# Fitting a nanobody to a carboxymuconolactone decarboxylase-like protein

A tryptophan on a helix stands out among the methionines, lysines and other residues of this binding site. The target is a bacterial carboxymuconolactone decarboxylase-like domain-containing protein, and the binder is a nanobody with three binding loops, CDR1 to CDR3. All structures and binding outcomes here are computational estimates, and none has been measured.

Target sequence: MSNLLTDNEATGKAKEVFDELKEKMGMVPNFFRAQAAVDQEWTAINLSRWKHIMHNERKLDRKTKELIALTVSLVNNCEYCCMAHEDAAKMAGASEDELNELRQVVELFQSFNAIADSLNVPCEI

Starting nanobody: QLQLVESGGGLVQAGGSMRLSCAASRNVRTAVFGWHRQAPGKQRELVAKIFGGDTDYADSVKGRFTISRDNTKNTVYLQMNSLKVEDTAVYYCAAAAPFGFFAYWGQGTQVTVSS

A model of the two together, with the target as the first chain:
Amino acid sequence: MSNLLTDNEATGKAKEVFDELKEKMGMVPNFFRAQAAVDQEWTAINLSRWKHIMHNERKLDRKTKELIALTVSLVNNCEYCCMAHEDAAKMAGASEDELNELRQVVELFQSFNAIADSLNVPCEI
Amino acid sequence: QLQLVESGGGLVQAGGSMRLSCAASRNVRTAVFGWHRQAPGKQRELVAKIFGGDTDYADSVKGRFTISRDNTKNTVYLQMNSLKVEDTAVYYCAAAAPFGFFAYWGQGTQVTVSS
């Protein structure tokens, strides 16, 4: 099990990451504490990847990105990610009806994937 | 988008009490809510945070300030007792998803503690 690096233990790159998260969010998420306990360079790289993909303005808006992230979390049964991305989607404007529709789409295509795979359905195109 | 609206600030005498409120536009039950403050010429600092009933406080306010949350009203409170002149600041409410995304911030409310 990963340890959660504390503020007092944070040095070097881990401290830089924690300081930025505290400045911008007011807290350090356990996800980053766990990574920092393993490898501070890895933690810094992942914060940069996360900002580039999720935070920066690109083609997909934040709501869409959070719904995609929630979909991945539901398929993989990651409780931490499901809780985080459901709320992040709400914060970005997703309605309860939209979240319920997403759950139905996820269930439908998990079922259909199982059908296609178990019946060895060949692609026509 | 999530909106956070602070209220309850104003002028208060040293030793007095004040309660700040932060109304959230959505119910985000797993969010970490925090109160931060920024005094003139100083960096913004965390004052208190709450997540799932767990609370944490800056050393400078422990025993004097209490953060609480009413999920039925989508509101987070900061009860400030035994106020000191050094508590004078703009107080900001912030909410963040637990997975490390950046916070949503309110516009702030001024608290002025006079001697």
């Amino acid at each position: 099990m990963s340890n959660l690096l504390t503020d007092n233990e944070a040095t070097g790159k881990a401290k830089e990451v924690f300081d930025e998260l505290k400045e911008k969010m007011g807290m350090v998420p356990n996800f980053f504490r766990a990574q920092a306990a393993v490898d501070q360079e890895w933690t810094a790289i992942n914060l940069s990847r996360w900002k580039h993909i999720m935070h920066n303005e690109r083609k997909l808006d934040r709501k869409t990105k959070e719904l995609i992230a929630l979909t991945v979390s539901l398929v993989n049964n990651c409780e931490y990610c499901c809780m985080a991305h459901e709320d992040a989607a709400k914060m970005a404007g997703a309605s309860e009806d939209e979240l319920n529709e997403l759950r139905q789409v996820v269930e439908l295509f998990q079922s259909f994937n199982a059908i296609a795979d178990s019946l060895n359905v060949p692609c026509e195109i | 988008q999530l909106q956070l609206v602070e209220s309850g600030g104003g002028l208060v005498q040293a030793g007095g009490s004040m309660r700040l409120s932060c109304a959230a536009s959505r119910n985000v039950r797993t969010a970490v809510f925090g109160w931060h403050r920024q005094a003139p010429g100083k960096q913004r600092e965390l004052v208190a945070k709450i997540f799932g009933g767990d609370t944490d406080y800056a050393d400078s306010v422990k025993g004097r300030f209490t953060i609480s949350r009413d999920n039925t009203k989508n509101t987070v409170y900061l009860q400030m007792n035994s106020l000191k002149v050094e508590d004078t600041a703009v107080y900001y409410c912030a909410a963040a998803a637990p997975f490390g995304f950046f916070a949503y911030w309110g516009q702030g409310t001024q608290v002025t503690v006079s001697s």

Residues are numbered sequentially along each chain, with no antibody numbering scheme. Each variant makes one replacement in the current lead, the best design so far, and the replacement is carried forward only if the variant ranks higher. The starting nanobody is the first lead and has no reliably predicted position on the target.

## The CDR3 loop

Problem: Is the A96P variant predicted to bind more tightly or more loosely than the current lead?

Solution: More loosely. Neither design can be placed reliably, so contacts cannot explain the result. Proline restricts the backbone and removes its amide hydrogen, which may not suit the beginning of CDR3.

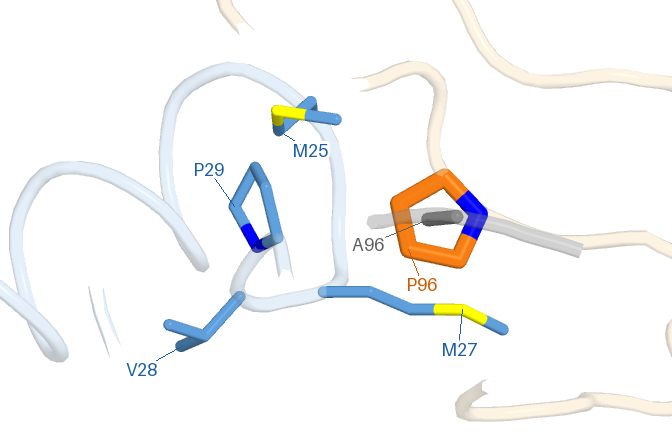
A96P, with the old binder laid onto the new pose, shows the old side chain in gray, the new in orange and target M25, M27, V28 and P29 in blue. Each close-up shows one of several predicted models, with close polar atoms joined by dashes; the text follows the consensus of the predictions, so the two can differ.

Problem: Can the F99R variant out-bind the current lead in the model?

Solution: No, it falls short. An aromatic ring gives way to a flexible, positively charged side chain, but with no dependable pose for either design, the structural cause stays open.

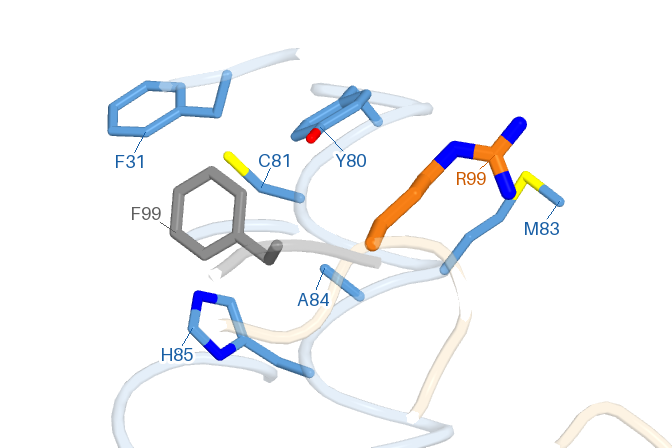
F99R is shown with target F31, Y80, C81, M83, A84 and H85.

Problem: For predicted binding, is F102W an upgrade or a downgrade?

Solution: An upgrade, and this variant becomes the current lead. The complex now has a credible pose, in which binder W102 lies against target K24, M25 and G26. It also hydrogen-bonds to the backbone of target E23, while its own backbone bonds with that of K24. Tryptophan offers a broader ring than phenylalanine and an NH donor, which plausibly help anchor it where this target helix ends.

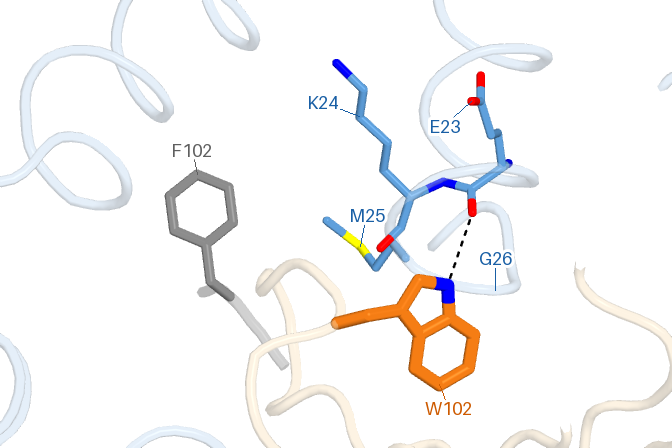
F102W is shown with target E23, K24, M25 and G26, the old binder laid onto the new pose.

Problem: Should we expect F101M to boost binding?

Solution: No, expect a decline. Binder F101 nestles among target K24, M25, W50, K51 and H55, whereas the methionine variant has no trustworthy pose. The target's rings and the hydrocarbon stems of its lysines probably suit a flat aromatic partner better than a flexible chain.

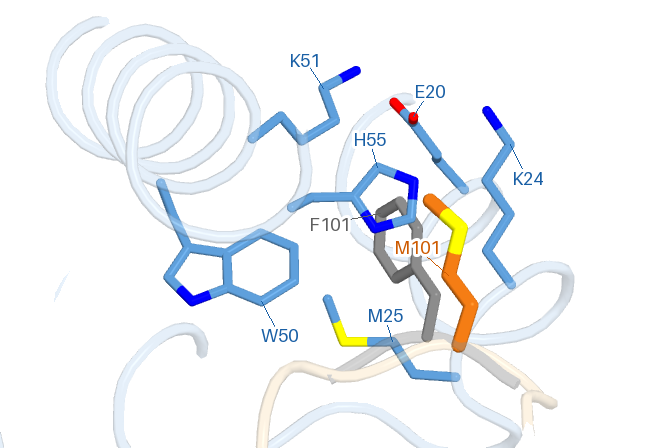
F101M is shown with target K24, M25, W50, K51 and H55.

## CDR1 and CDR3 along the target's Y80 to A92 helix

Problem: Does the model have V28L binding more tightly or more loosely than the current lead?

Solution: Neither; it does about as well, so valine stays. Both side chains rest against target D87, K90 and M91. Elsewhere, the binder gains hydrogen bonds from its N27 backbone to target K90 and from K49 to the target G26 backbone, while binder A31 loses contact with M91. This CDR1 position appears to have room for a slightly longer aliphatic group without rewarding it.

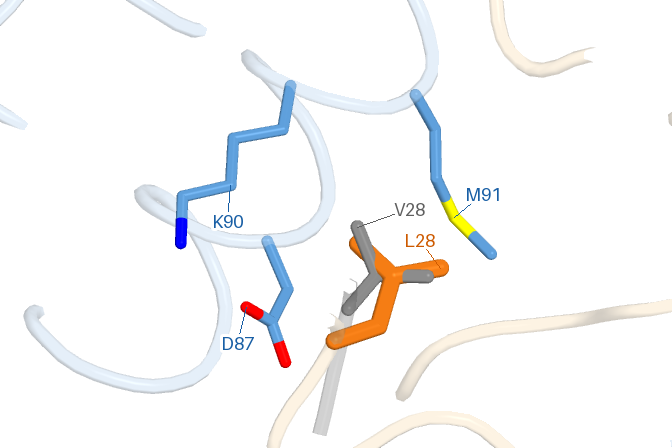
V28L is shown with target D87, K90 and M91.

Problem: Can A97G beat the current lead in predicted binding?

Solution: No, it ties, and alanine is retained. Binder A97 sits against target A88 and M91, while glycine only grazes M25 and M91. Binder K49 gains a hydrogen bond to the target G26 backbone, and binder T30 leaves target M83. Either the methyl group contributes little or these shifts offset its loss.

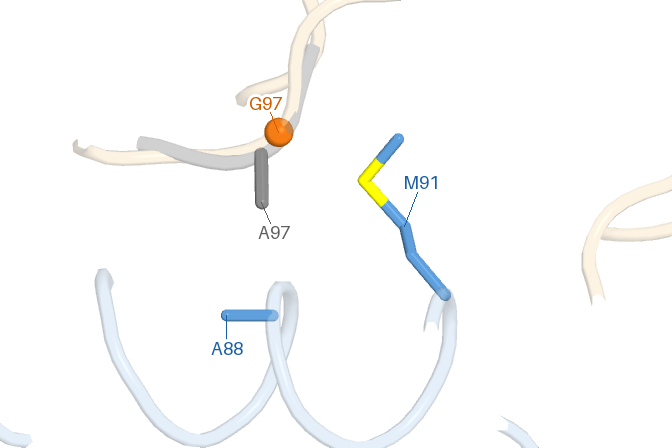
A97G is shown with target A88 and M91.

Problem: Is F99L an upgrade or a downgrade for computed binding?

Solution: Neither; it is a sideways move and is not kept. Binder F99 contacts target F31, Y80 and A84, leucine contacts P29 and F31, and both hydrogen-bond through their backbone to target W50. Binder P98 picks up target D87 as binder V28 loses it, and binder T30 loses target M83. Given the poorer showing of arginine in the starting design, hydrophobic bulk may matter more here than aromaticity.

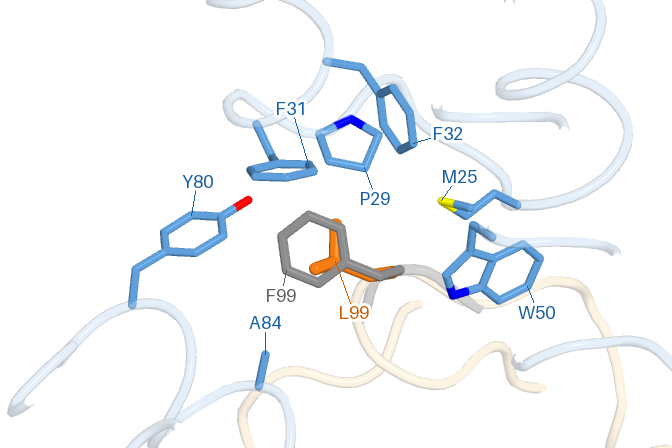
F99L is shown with target P29, F31, W50, Y80 and A84.

Problem: Is Y104M expected to strengthen binding?

Solution: No, a decline is predicted. Binder Y104 leans on target M91 and hydrogen-bonds to the backbones of M91 and A92. With methionine, the nanobody's placement becomes uncertain. The ring and the hydroxyl disappear together, so their contributions cannot be separated.

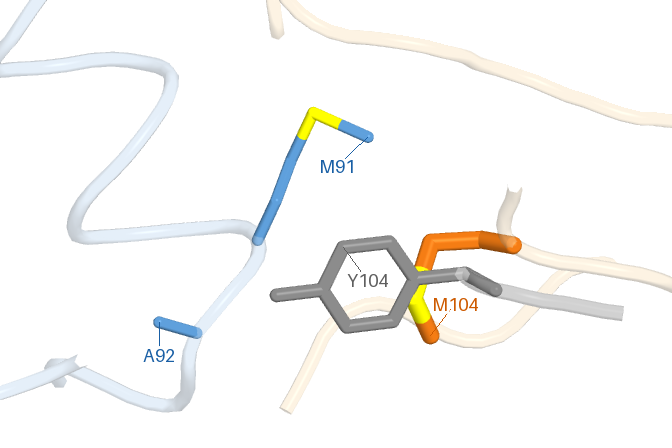
Y104M is shown with target M91 and A92.

## The middle of CDR3 and the neighboring loops

Problem: Is F101S modelled to bind more tightly or more loosely than the current lead?

Solution: Far more loosely. The binder gives up the ring that meets target K24, M25, W50, K51 and H55, and no reliable pose remains. Small, polar serine fares worse than methionine did, suggesting that this pocket needs substantial nonpolar volume.

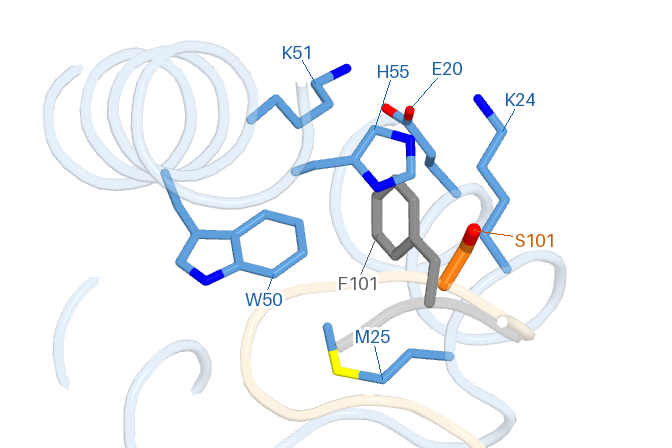
F101S is shown with target K24, M25, W50, K51 and H55, the variant laid onto the earlier design's pose.

Problem: Can the N27G variant out-bind the current lead, as computed?

Solution: No, they finish level, and asparagine stays. Binder N27 only brushes target D87 and K90, and glycine only brushes K90. Elsewhere, binder P98 gains contact with target A88. A side chain so lightly engaged seems to be dispensable.

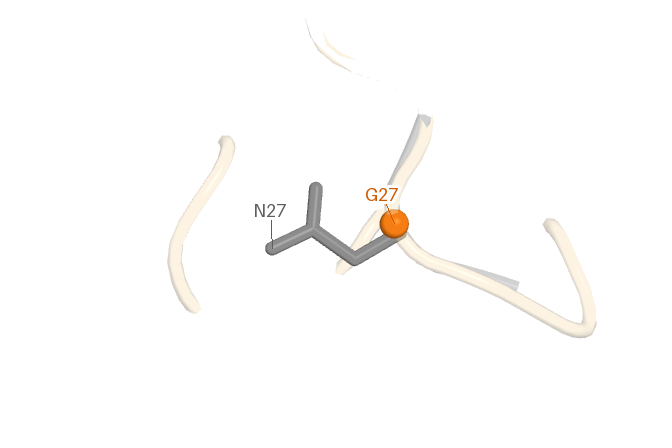
N27G is shown with no target residue close enough to be drawn.

Problem: For predicted binding, is P98L a step up or a step down?

Solution: A large step up, and the current lead now carries F102W+P98L. Binder P98 touches target A84, while leucine keeps that contact and also reaches P29 and Y80. The longer hydrophobic side chain probably fills space between a target loop and helix, and removing proline may also free the CDR3 backbone. The binder's N27 backbone gains a hydrogen bond to target K90. The improvement comes even though binder F99 loses its backbone bond to target W50 and binder F101 loses contact with target M25.

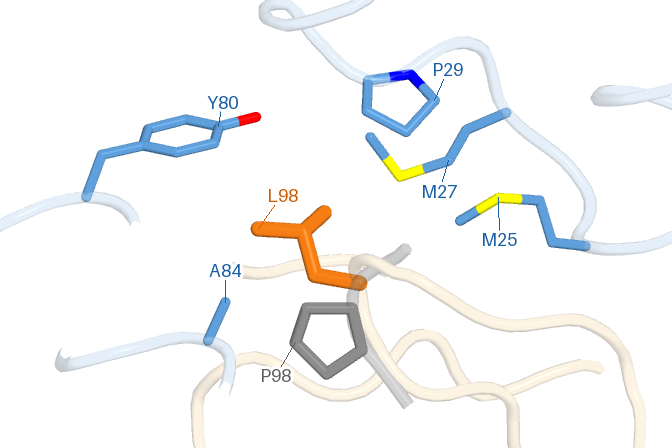
P98L is shown with target M25, M27, P29, Y80 and A84.

Problem: Should we expect a boost in binding from V28Y?

Solution: No, expect a drop. Tyrosine keeps valine's contacts with target K90 and M91 but loses D87. The binder's N27 backbone no longer bonds to K90, and binder R26 brings its positive charge close to that lysine. New contacts from binder V32 to target M25 and binder L98 to target M27 do not compensate. Since leucine was tolerated, the bulkier ring may be unsettling CDR1.

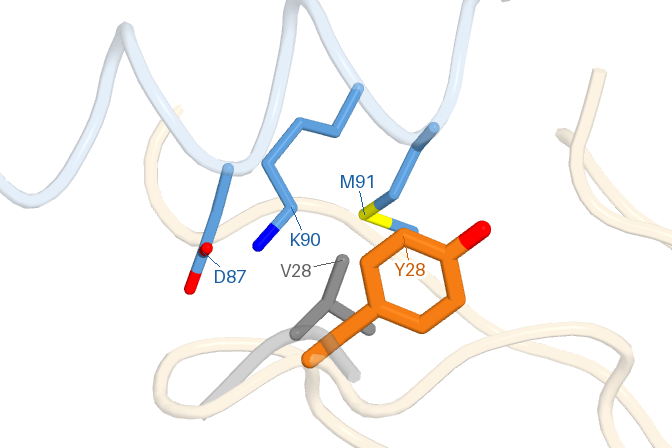
V28Y is shown with target D87, K90 and M91.

Problem: Is predicted binding tighter or looser with F51M?

Solution: Neither; it is about the same, and the current lead stands. Phenylalanine and methionine at this CDR2 position both lie against target M27. A flexible nonpolar chain apparently serves that methionine about as well as a plain ring does.

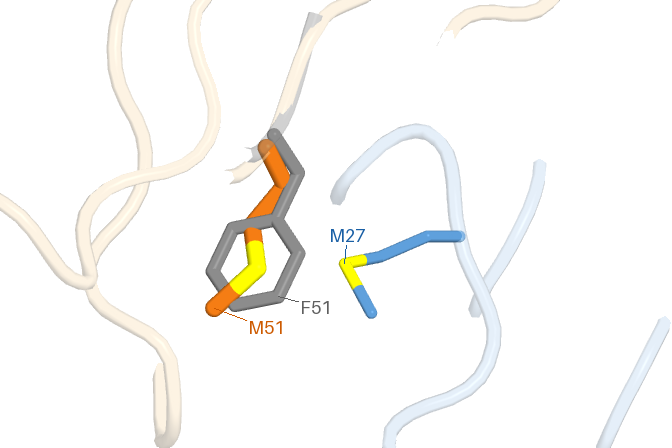
F51M is shown with target M27.

Problem: Can R26N surpass the current lead in modelled binding?

Solution: No, it falls behind. Binder R26 runs alongside target K90, hydrogen-bonds to the A94 backbone and forms a salt bridge with E96. Asparagine merely skims K90, and the bond from the binder's N27 backbone to K90 goes too. The shorter, neutral side chain likely lacks the reach and charge that this edge of the site favors.

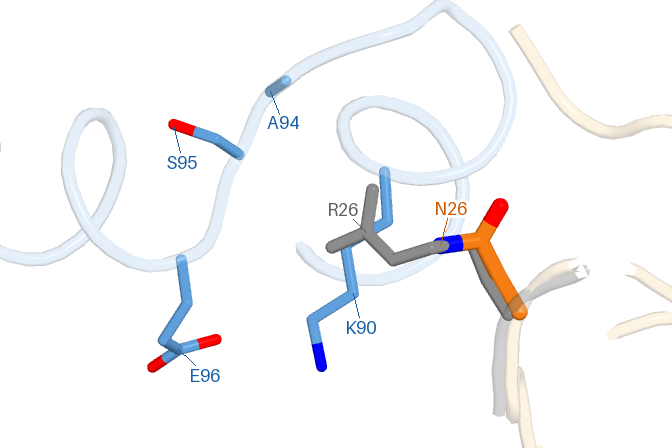
R26N is shown with target K90, A94, S95 and E96.

## Around target K24, M27 and K90

Problem: Is W102N an upgrade or a downgrade for predicted binding?

Solution: A large downgrade. Binder W102 covers target K24, M25 and G26 and bonds to the E23 and K24 backbones. Asparagine loses all of this and instead hydrogen-bonds to target R62. Hydrogen-bonding ability alone seems a poor substitute for a broad ring that carries its own donor.

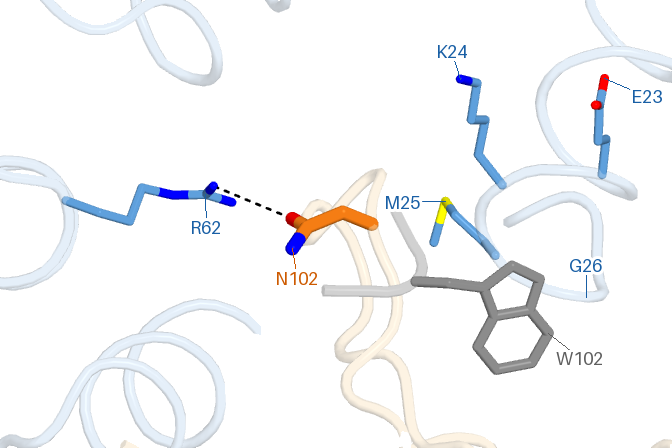
W102N is shown with target E23, K24, M25, G26 and R62.

Problem: Should F101Y be expected to improve binding?

Solution: No, expect a decline. Tyrosine preserves phenylalanine's contacts with target K24, W50, K51 and H55 and adds a hydrogen bond to E20, so the contacts alone do not explain the loss. One possibility is that stripping water from the hydroxyl and the glutamate costs more than the new bond returns.

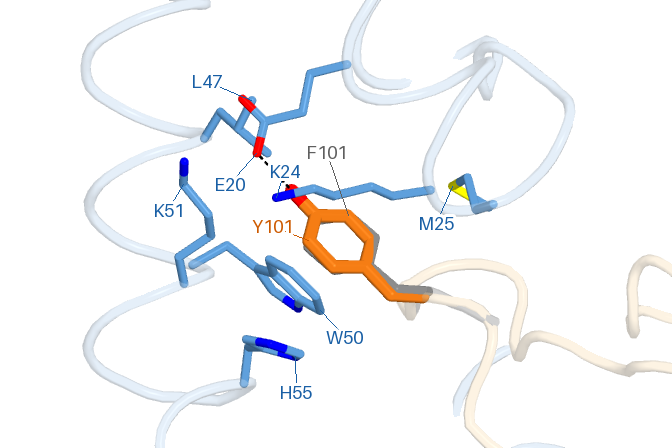
F101Y is shown with target E20, K24, L47, W50, K51 and H55.

Problem: Is V28R computed to bind more tightly or more loosely than the current lead?

Solution: Much more loosely. Binder V28 fits against target D87, K90 and M91, but the arginine variant cannot be positioned with confidence. Although D87 offers an opposite charge, a long cation may be hard to accommodate near target K90 and binder R26. Together with leucine and tyrosine, this points to a preference for modest aliphatic side chains.

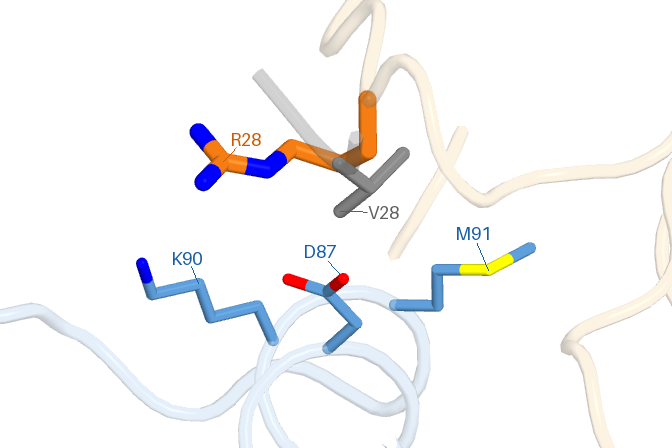
V28R is shown with target D87, K90 and M91.

Problem: Can the F101V variant out-bind the current lead in the prediction?

Solution: No, it falls far short. Valine retains phenylalanine's contacts with target K24 and H55 but loses W50 and K51. Nearby, binder L98 gains target M27, and binder F99 gains target F32 and W50 while losing H85. Valine is hydrophobic but probably too short to span the pocket, and the neighbors' adjustments do not make up for it.

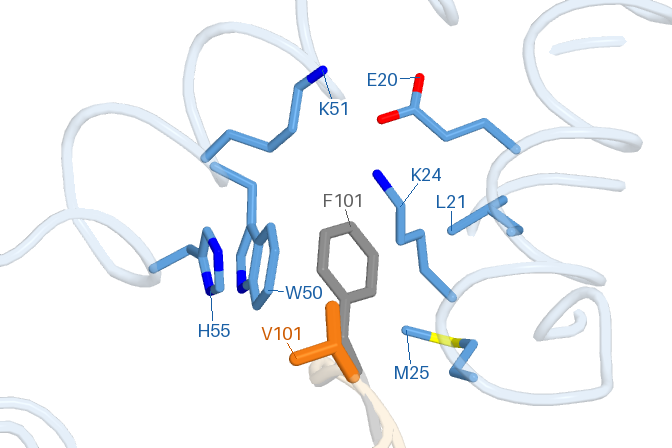
F101V is shown with target K24, M25, W50, K51 and H55.

Problem: For modelled binding, is F51Y an upgrade or a downgrade?

Solution: An upgrade, and the replacement is carried forward. Tyrosine rests on target M27 just as phenylalanine does, so the contacts leave the gain unexplained. The hydroxyl might suit a partly exposed position, but it makes no predicted hydrogen bond to the target.

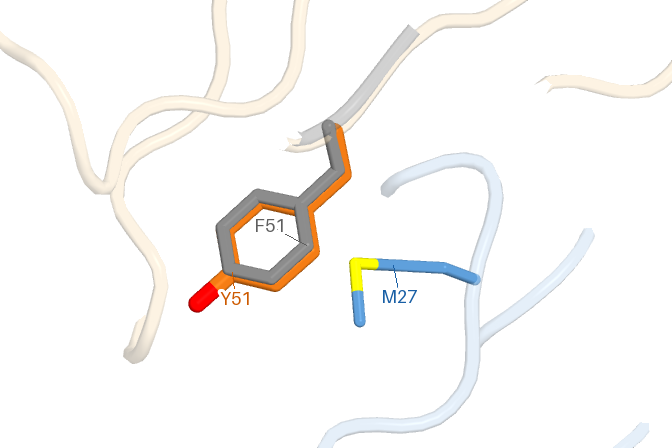
F51Y is shown with target M27.

## The whole interface

The best design overall carries F51Y+P98L+F102W. Its predicted binding is far better than that of the starting nanobody, and its interface is modelled with confidence.

Final nanobody: QLQLVESGGGLVQAGGSMRLSCAASRNVRTAVFGWHRQAPGKQRELVAKIYGGDTDYADSVKGRFTISRDNTKNTVYLQMNSLKVEDTAVYYCAAAALFGFWAYWGQGTQVTVSS

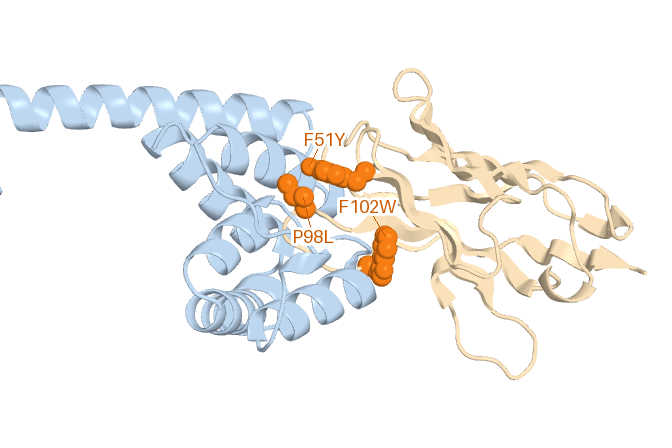
The final complex shows the target in pale blue and the binder in pale orange, with the F51Y, P98L and F102W side chains as orange spheres.

The predictions favor an interface built on a hydrophobic CDR3. At binder position 98, leucine reaches target P29, Y80 and A84 and far outranks proline. Position 99 accepts phenylalanine or leucine. Position 101 is stricter, with phenylalanine beating every alternative tried beside target K24, W50, K51 and H55. At 102, tryptophan supplies both a broad surface and hydrogen bonding along target E23 to G26, and at 104, tyrosine is preferred to methionine against target M91.

In the supporting loops, the predictions favor arginine at binder position 26 to reach target E96, valine or leucine at 28, and tyrosine at 51 beside target M27. Glycine at 27 or 97 makes little difference.

They disfavor proline at binder position 96, arginine at 99, tyrosine or arginine at 28, asparagine at 26 or 102, and small side chains at 101. Even the added hydroxyl of tyrosine lowers predicted binding at 101, so an extra hydrogen bond is not by itself a reason to replace a ring that already fits.